Interviewer: What is the target, and where does the binder sit?

Designer: It is a DUF5675 domain-containing protein from Bacteroidota. An 86-residue helical minibinder lies across a patch of its strands and the adjoining loops. Every structure and binding outcome here is a computational prediction, not a measurement.

Interviewer: The target sequence is: MRLLIERMTDDTKQTIGRMFVLDEEDFSTHDCPVLELPWKENKRRVSCIPVGKYQVIKHRSRTFGNCFWVLDVPGRSEILIHKGNYHSNTLGCILPGIDLSDINQDGYVDVTASGDQMKKLLDLLPKKFELEIINGYAIQWNSKQE

The starting binder is: NKEERQEVADLLMSYVKSNASRSELKRRLRELIDKNPKSAYLILAAMLVEFVREKRSGKYSRREKRRIEEVLEVLAEVYQEWKARR

Modelled complex:
């Protein structure tokens, strides 16, 4: 089992994508929407992280409870996959949800029921796994780390 | 909002199953989106995120997979047009 995030939107305020749980043959067994910050040159607290492959472990955060910790992100610390419904809830972390909506009526797309989605992902994924992040069709910014 | 998203989803899936041209898909997509210009950006963003599931489904023929890729390309083009206006 591994995770794949395909980033689908290119916006100055948020990045929306789809997260896939892939088996050993790369078939999707589960998928959900995911919310991140926009690409801001990997700058701490304001940017999503670079495209590429990362090792991920299960983790317990004091703030967010059971979550995932994305290891060895260049120039970043404590990048988590954790519960949160709004782009304003993240400082570069990854927020999976059940569906997309404009919940807080701020004109941005939000994820719903992020805590419920985290529970599903924690049940599906092993203690350690690979995360791959790629840019989708609408993405025009370059988020590769050299 | 779900009804608007469903109308767009139906259009996209009908293209996958049909012989319609790419330019016809793009024109019809613009027409649907223009009916609700205030929500156009959000609908296009949601469709990009929702429709990419079809790319990774195992239930489509080789021809249908190619047409799914075309849908995602057209969605991306129209999304970028609306983003530029925003």
């Amino acid at each position: 089992m591994r995770l794949l995030i395909e980033r689908m939107t290119d916006d100055t305020k948020q990045t929306i994508g789809r997260m896939f749980v892939l088996d050993e043959e790369d078939f999707s067994t589960h998928d959900c929407p995911v919310l991140e910050l926009p690409w801001k040159e990997n700058k701490r607290r304001v940017s999503c992280i670079p495209v590429g492959k990362y090792q991920v472990i299960k983790h317990r955060s004091r703030t967010f409870g059971n979550c995932f910790w994305v290891l060895d992100v260049p120039g970043r610390s404590e990048i988590l996959i954790h519960k949160g419904n709004y782009h304003s809830n993240t400082l570069g972390c990854i927020l999976p949800g059940i569906d997309l909506s404009d919940i807080n009526q701020d004109g941005y797309v939000d994820v719903t029921a992020s805590g419920d989605q985290m529970k599903k992902l924690l049940d599906l994924l092993p203690k350690k796994f690979e995360l791959e992040i790629i840019n989708g069709y609408a993405i025009q910014w370059n988020s590769k780390q050299e | 909002n779900k009804e608007e998203r469903q109308e767009v989803a139906d259009l996209l899936m009908s293209y996958v199953k049909s012989n319609a041209s790419r330019s016809e898909l793009k024109r019809r997509l613009r027409e649907l989106i223009d009916k609700n210009p205030k929500s156009a950006y959000l609908i296009l963003a949601a469709m990009l995120v929702e429709f990419v599931r079809e790319k990774r489904s195992g239930k489509y023929s080789r021809r249908e997979k190619r047409r799914i890729e075309e849908v995602l390309e057209v969605l991306a083009e129209v999304y970028q047009e609306w983003k530029a206006r925003r």

How does L48→F, in the binder's third helix, look for binding?

Designer: Poor; predicted binding deteriorates. L48 rests against target M8. Phenylalanine keeps that contact and reaches target A138, but the binder's neighbouring V49 loses target M8 and I16. The ring may disturb more packing than it adds.

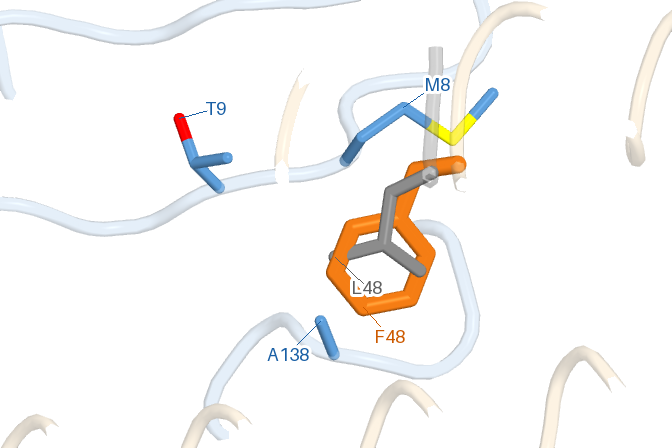
L48→F beside target M8, T9 and A138, with the old side chain gray, the new one orange and target residues blue. Dashes in these pictures mark polar contacts in a single prediction; the discussion ignores those that don't recur across predictions.

Interviewer: Does A76→S, in the fourth helix, make the binder stick better?

Designer: No, predicted binding stays roughly where it was. Alanine sits against target Y137 and A138, while serine keeps only A138. Another small side chain seems tolerable, but its hydroxyl brings no evident benefit, so alanine stays.

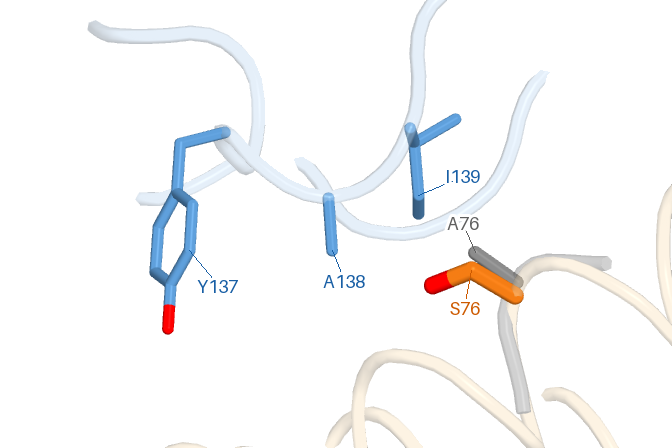
A76→S beside target Y137, A138 and I139.

Interviewer: Does Y79→F, further along that helix, give the target a stronger partner?

Designer: No, an equivalent one in the predictions. Removing the hydroxyl costs a hydrogen bond to the backbone of target D10, but the ring still lies against target T9 and A138. That suggests the bond is dispensable. The starting binder remains the best design so far.

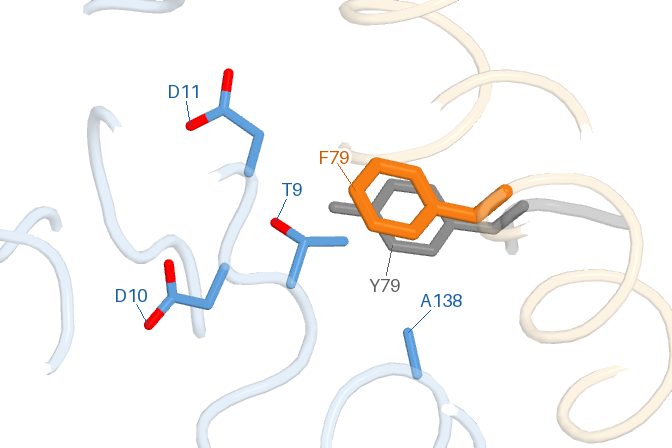
Y79→F with target T9, D10, D11 and A138.

Interviewer: Does L48→I strengthen or weaken the complex?

Designer: It weakens the modelled complex greatly. Isoleucine touches target M8 as leucine does, but binder V49 loses target I16 and L100. Branching next to the backbone may fit this helix poorly. Together with the phenylalanine mutant, this suggests that shape matters here as well as hydrophobicity.

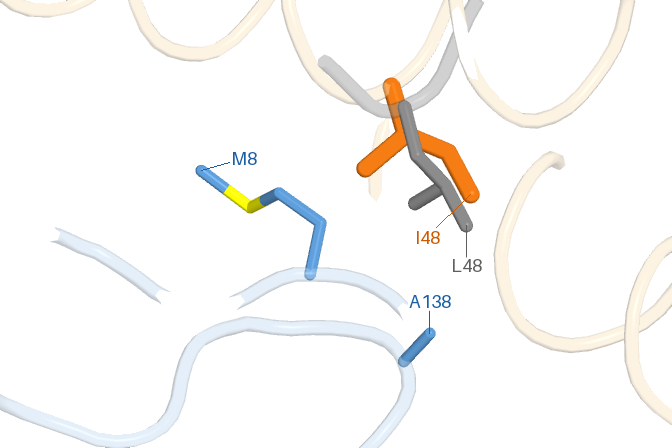
L48→I near target M8 and A138.

Interviewer: How does A76→I look for binding?

Designer: Very poor; computed binding falls sharply. Isoleucine keeps target Y137 but loses A138. Binder E69 also loses its hydrogen bond to target Y137, and binder Y79 its contacts with target A138 and the D10 backbone. Since serine is tolerated, the likely trouble is bulk where the helix approaches the target closely.

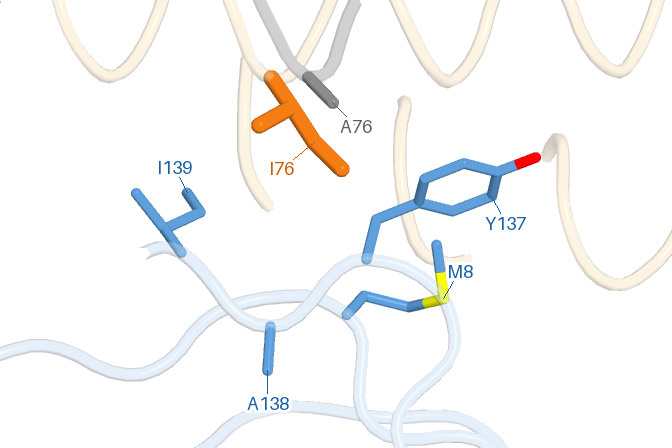
A76→I among target M8, Y137, A138 and I139.

Interviewer: Does R5→I, in the first helix, make the binder hold on better?

Designer: No, expected binding hardly moves. Arginine forms a salt bridge with target D99 and a hydrogen bond to the backbone of target L100, whereas isoleucine makes no lasting contact. Those polar links may add little overall, perhaps because water competes for them.

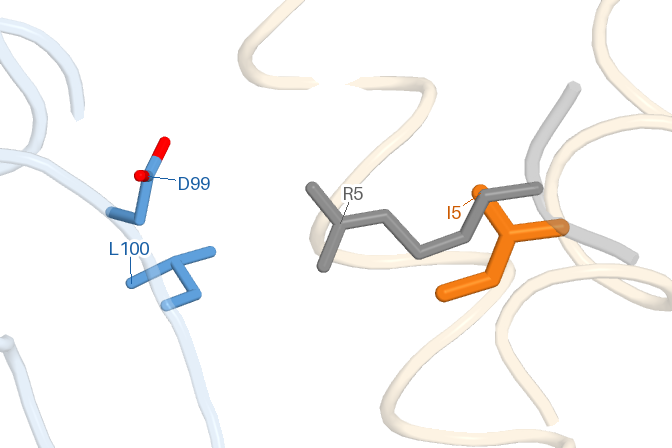
R5→I with target D99 and L100.

Interviewer: Does L72→E, in the fourth helix, make a stronger partner than the best design so far?

Designer: No, it is predicted to make a weaker one. Leucine offers target Y137 a hydrophobic surface. Glutamate still touches that ring but brings a negative charge close to target E6, and binder E69 loses its hydrogen bond to target Y137. Repulsion plausibly contributes.

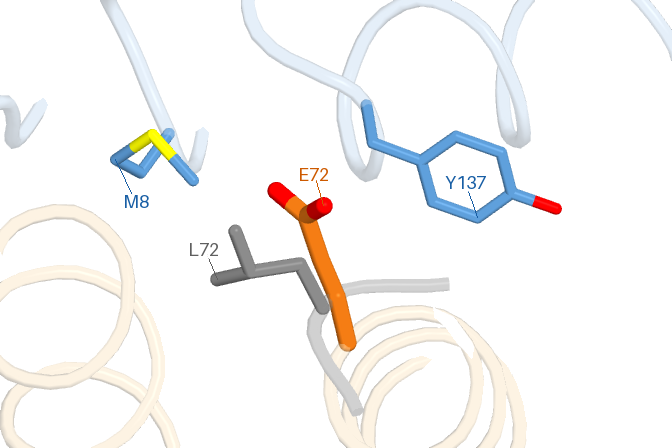
L72→E beside target M8 and Y137.

Interviewer: Does R53→Y, in the third helix, strengthen or weaken the complex?

Designer: It weakens it, by prediction. Arginine makes a salt bridge with target D31, though it also lies near the positive target R18. Tyrosine touches both without a charge, so it may be giving up the attraction while keeping the bulk.

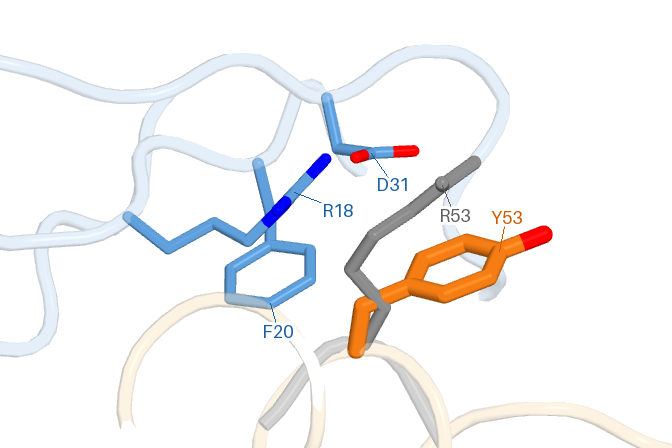
R53→Y with target R18, F20 and D31.

Interviewer: How does E50→Y, in the same helix, look?

Designer: Unremarkable, with predicted binding about unchanged. The substitution removes a negative charge near target D99, but tyrosine only grazes target R18, and binder V49 loses target I16 and L100. Any relief from repulsion may be small or offset by lost packing.

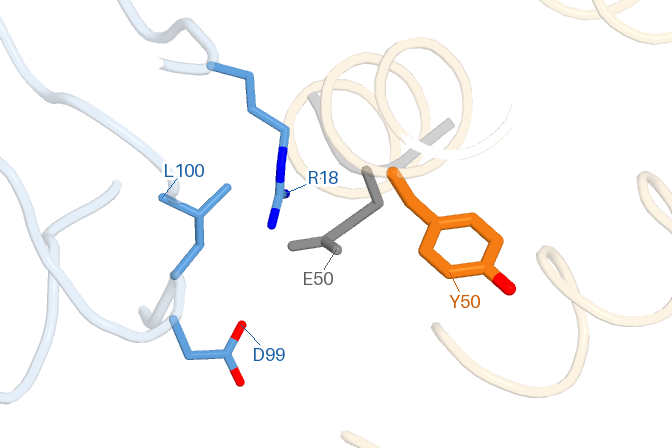
E50→Y near target R18, D99 and L100.

Interviewer: Does L72→F make the binder stick better?

Designer: No, it makes computed binding worse. Phenylalanine keeps leucine's contact with target Y137 and adds M8. Further along the helix, though, binder Y79 loses its hydrogen bond to target D10, and binder K83 its salt bridge to that residue. The larger ring may nudge the helix out of place.

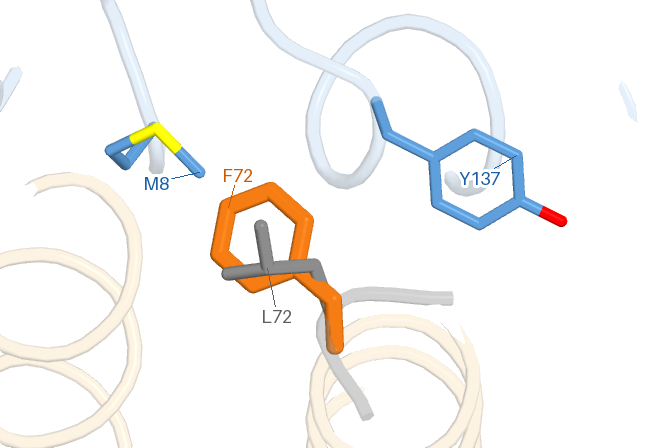
L72→F beside target M8 and Y137.

Interviewer: Does Q80→E, also in the fourth helix, give the target a stronger partner?

Designer: No, a weaker one, as modelled. Glutamine hydrogen-bonds to the backbone of target A138 and leans on Q140. Glutamate, which cannot donate a hydrogen bond, meets target W141 and N142 instead, and the links from binder Y79 and K83 to target D10 suffer again. The starting binder is still the best design so far.

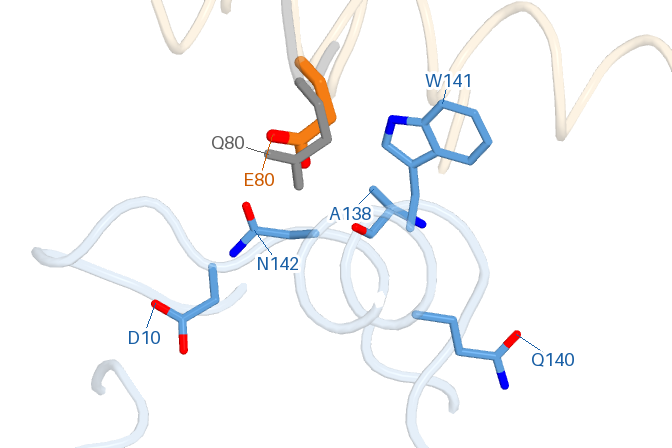
Q80→E with target D10, A138, Q140, W141 and N142.

Interviewer: Does A45→Y, in the third helix, strengthen or weaken the complex?

Designer: It weakens the predicted complex severely. Alanine only brushes target T9 and I16, while tyrosine presses against both and reaches V109. Meanwhile binder V49 loses target G17, and binder Y79 loses target A138 and its bond to the D10 backbone. The ring is probably too large for the space.

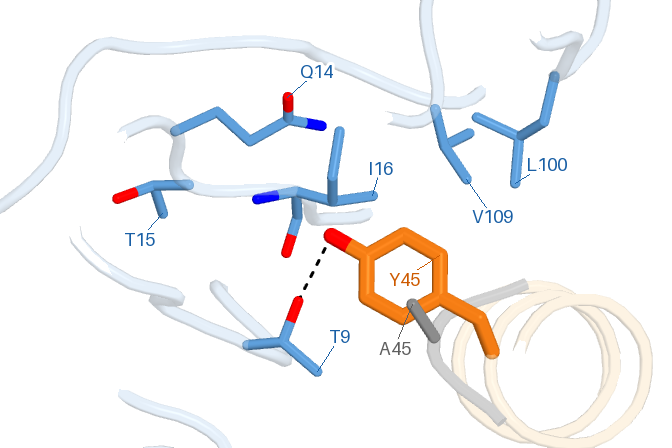
A45→Y among target T9, Q14, I16, L100 and V109.

Interviewer: How does R53→A look for binding?

Designer: Promising: predicted binding improves. Alanine gives up the salt bridge with target D31 and nestles against target R18 and F20, with no positive charge to oppose R18. Tyrosine also removes that charge yet fares worse, so small size seems to matter. This mutant becomes the best design so far.

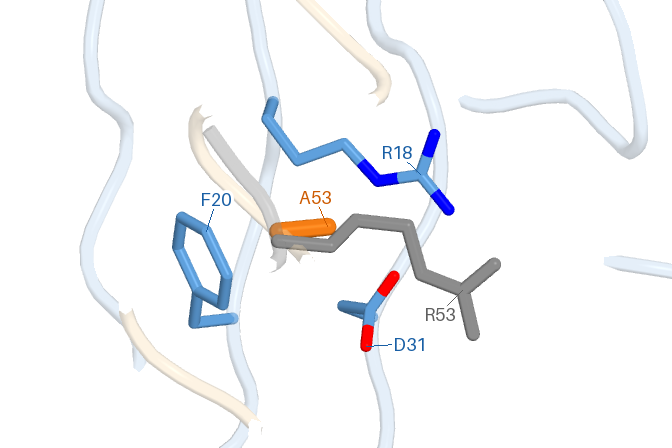
R53→A with target R18, F20 and D31.

Interviewer: Does adding A45→T make that binder stick better?

Designer: Yes, it improves computed binding. Where alanine only skims target T9, I16 and L100, threonine settles against T9 and I16. It appears to fill a gap that tyrosine overfills. The best design so far now carries both A53 and T45.

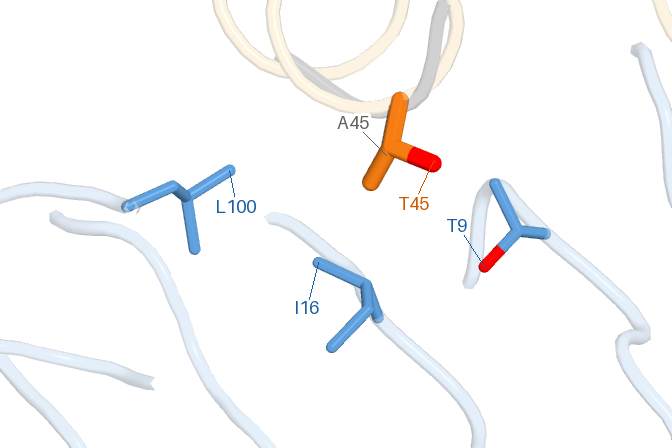
A45→T beside target T9, I16 and L100.

Interviewer: With T45 in place, does the reversal A53→R give a stronger partner?

Designer: No, a far weaker one is predicted. Alanine simply touches target R18. Arginine restores the salt bridge with target D31, but also puts bulk and like charge back beside R18. The bridge apparently cannot pay for that, so A53 stays.

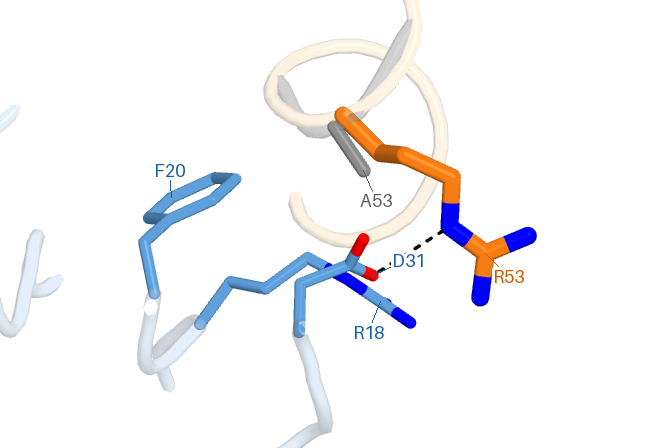
A53→R with target R18, F20 and D31.

Interviewer: Does R56→A, a turn further along the third helix, strengthen or weaken the complex?

Designer: It weakens the modelled complex a great deal. Arginine forms a salt bridge with target E6 and lies against F20. Alanine scarcely reaches F20, and binder K55 loses its own bridge to target E6 too. Both reach and positive charge probably count here.

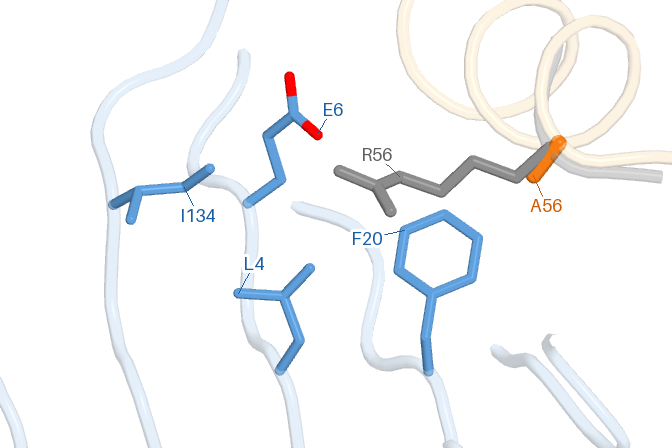
R56→A among target L4, E6, F20 and I134.

Interviewer: How does A53→I look for binding?

Designer: Very poor; expected binding drops steeply. Isoleucine keeps alanine's contact with target R18 and adds D31, while binder Y79 loses its hydrogen bond to the target D10 backbone. A branched hydrophobic group may crowd these charged neighbours, which fits the poorer showing of arginine and tyrosine.

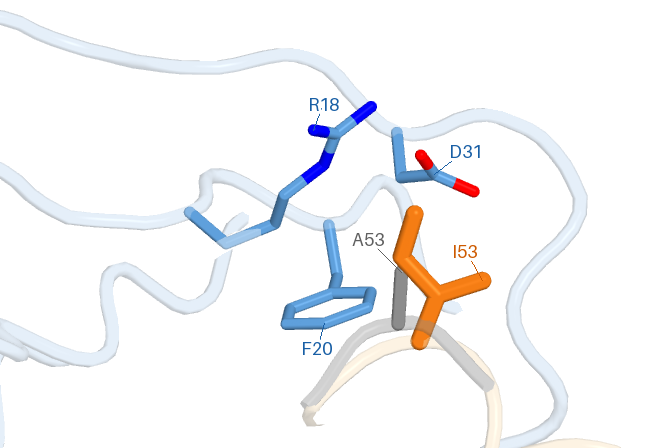
A53→I with target R18, F20 and D31.

Interviewer: Which design comes out best overall?

Designer: The one carrying R53→A and A45→T, which is predicted to bind better than the start and has a confidently modelled interface. Its sequence is: NKEERQEVADLLMSYVKSNASRSELKRRLRELIDKNPKSAYLILTAMLVEFVAEKRSGKYSRREKRRIEEVLEVLAEVYQEWKARR

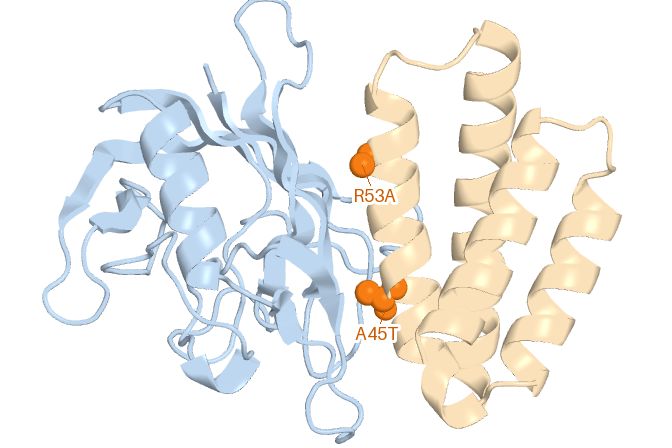
The whole final complex, with the target pale blue, the binder pale orange and the substituted T45 and A53 side chains as orange spheres.

Interviewer: What does this target want from a binder?

Designer: The predictions favor a closely fitted third helix. Binder L48, V49 and V52 form a hydrophobic patch around target M8, with the valines extending over the strands, and leucine is preferred to isoleucine or phenylalanine at 48. Position 45 suits a modest side chain such as threonine against target T9 and I16, and position 53 a tiny neutral one beside target R18. Binder R56, alongside K55, supplies positive charge to target E6.

On the fourth helix, they favor leucine at 72 against target Y137, a small residue at 76, and glutamine at 80 for the target A138 backbone. Either tyrosine or phenylalanine serves at 79. Binder K83 and R86 pair with target D10 and D11, though no substitution tests them.

They argue against bulk at binder positions 45, 53 and 76, phenylalanine at 72, and negative charge at 72 or 80. A new contact or salt bridge appears worthwhile only if the rest of the interface stays seated.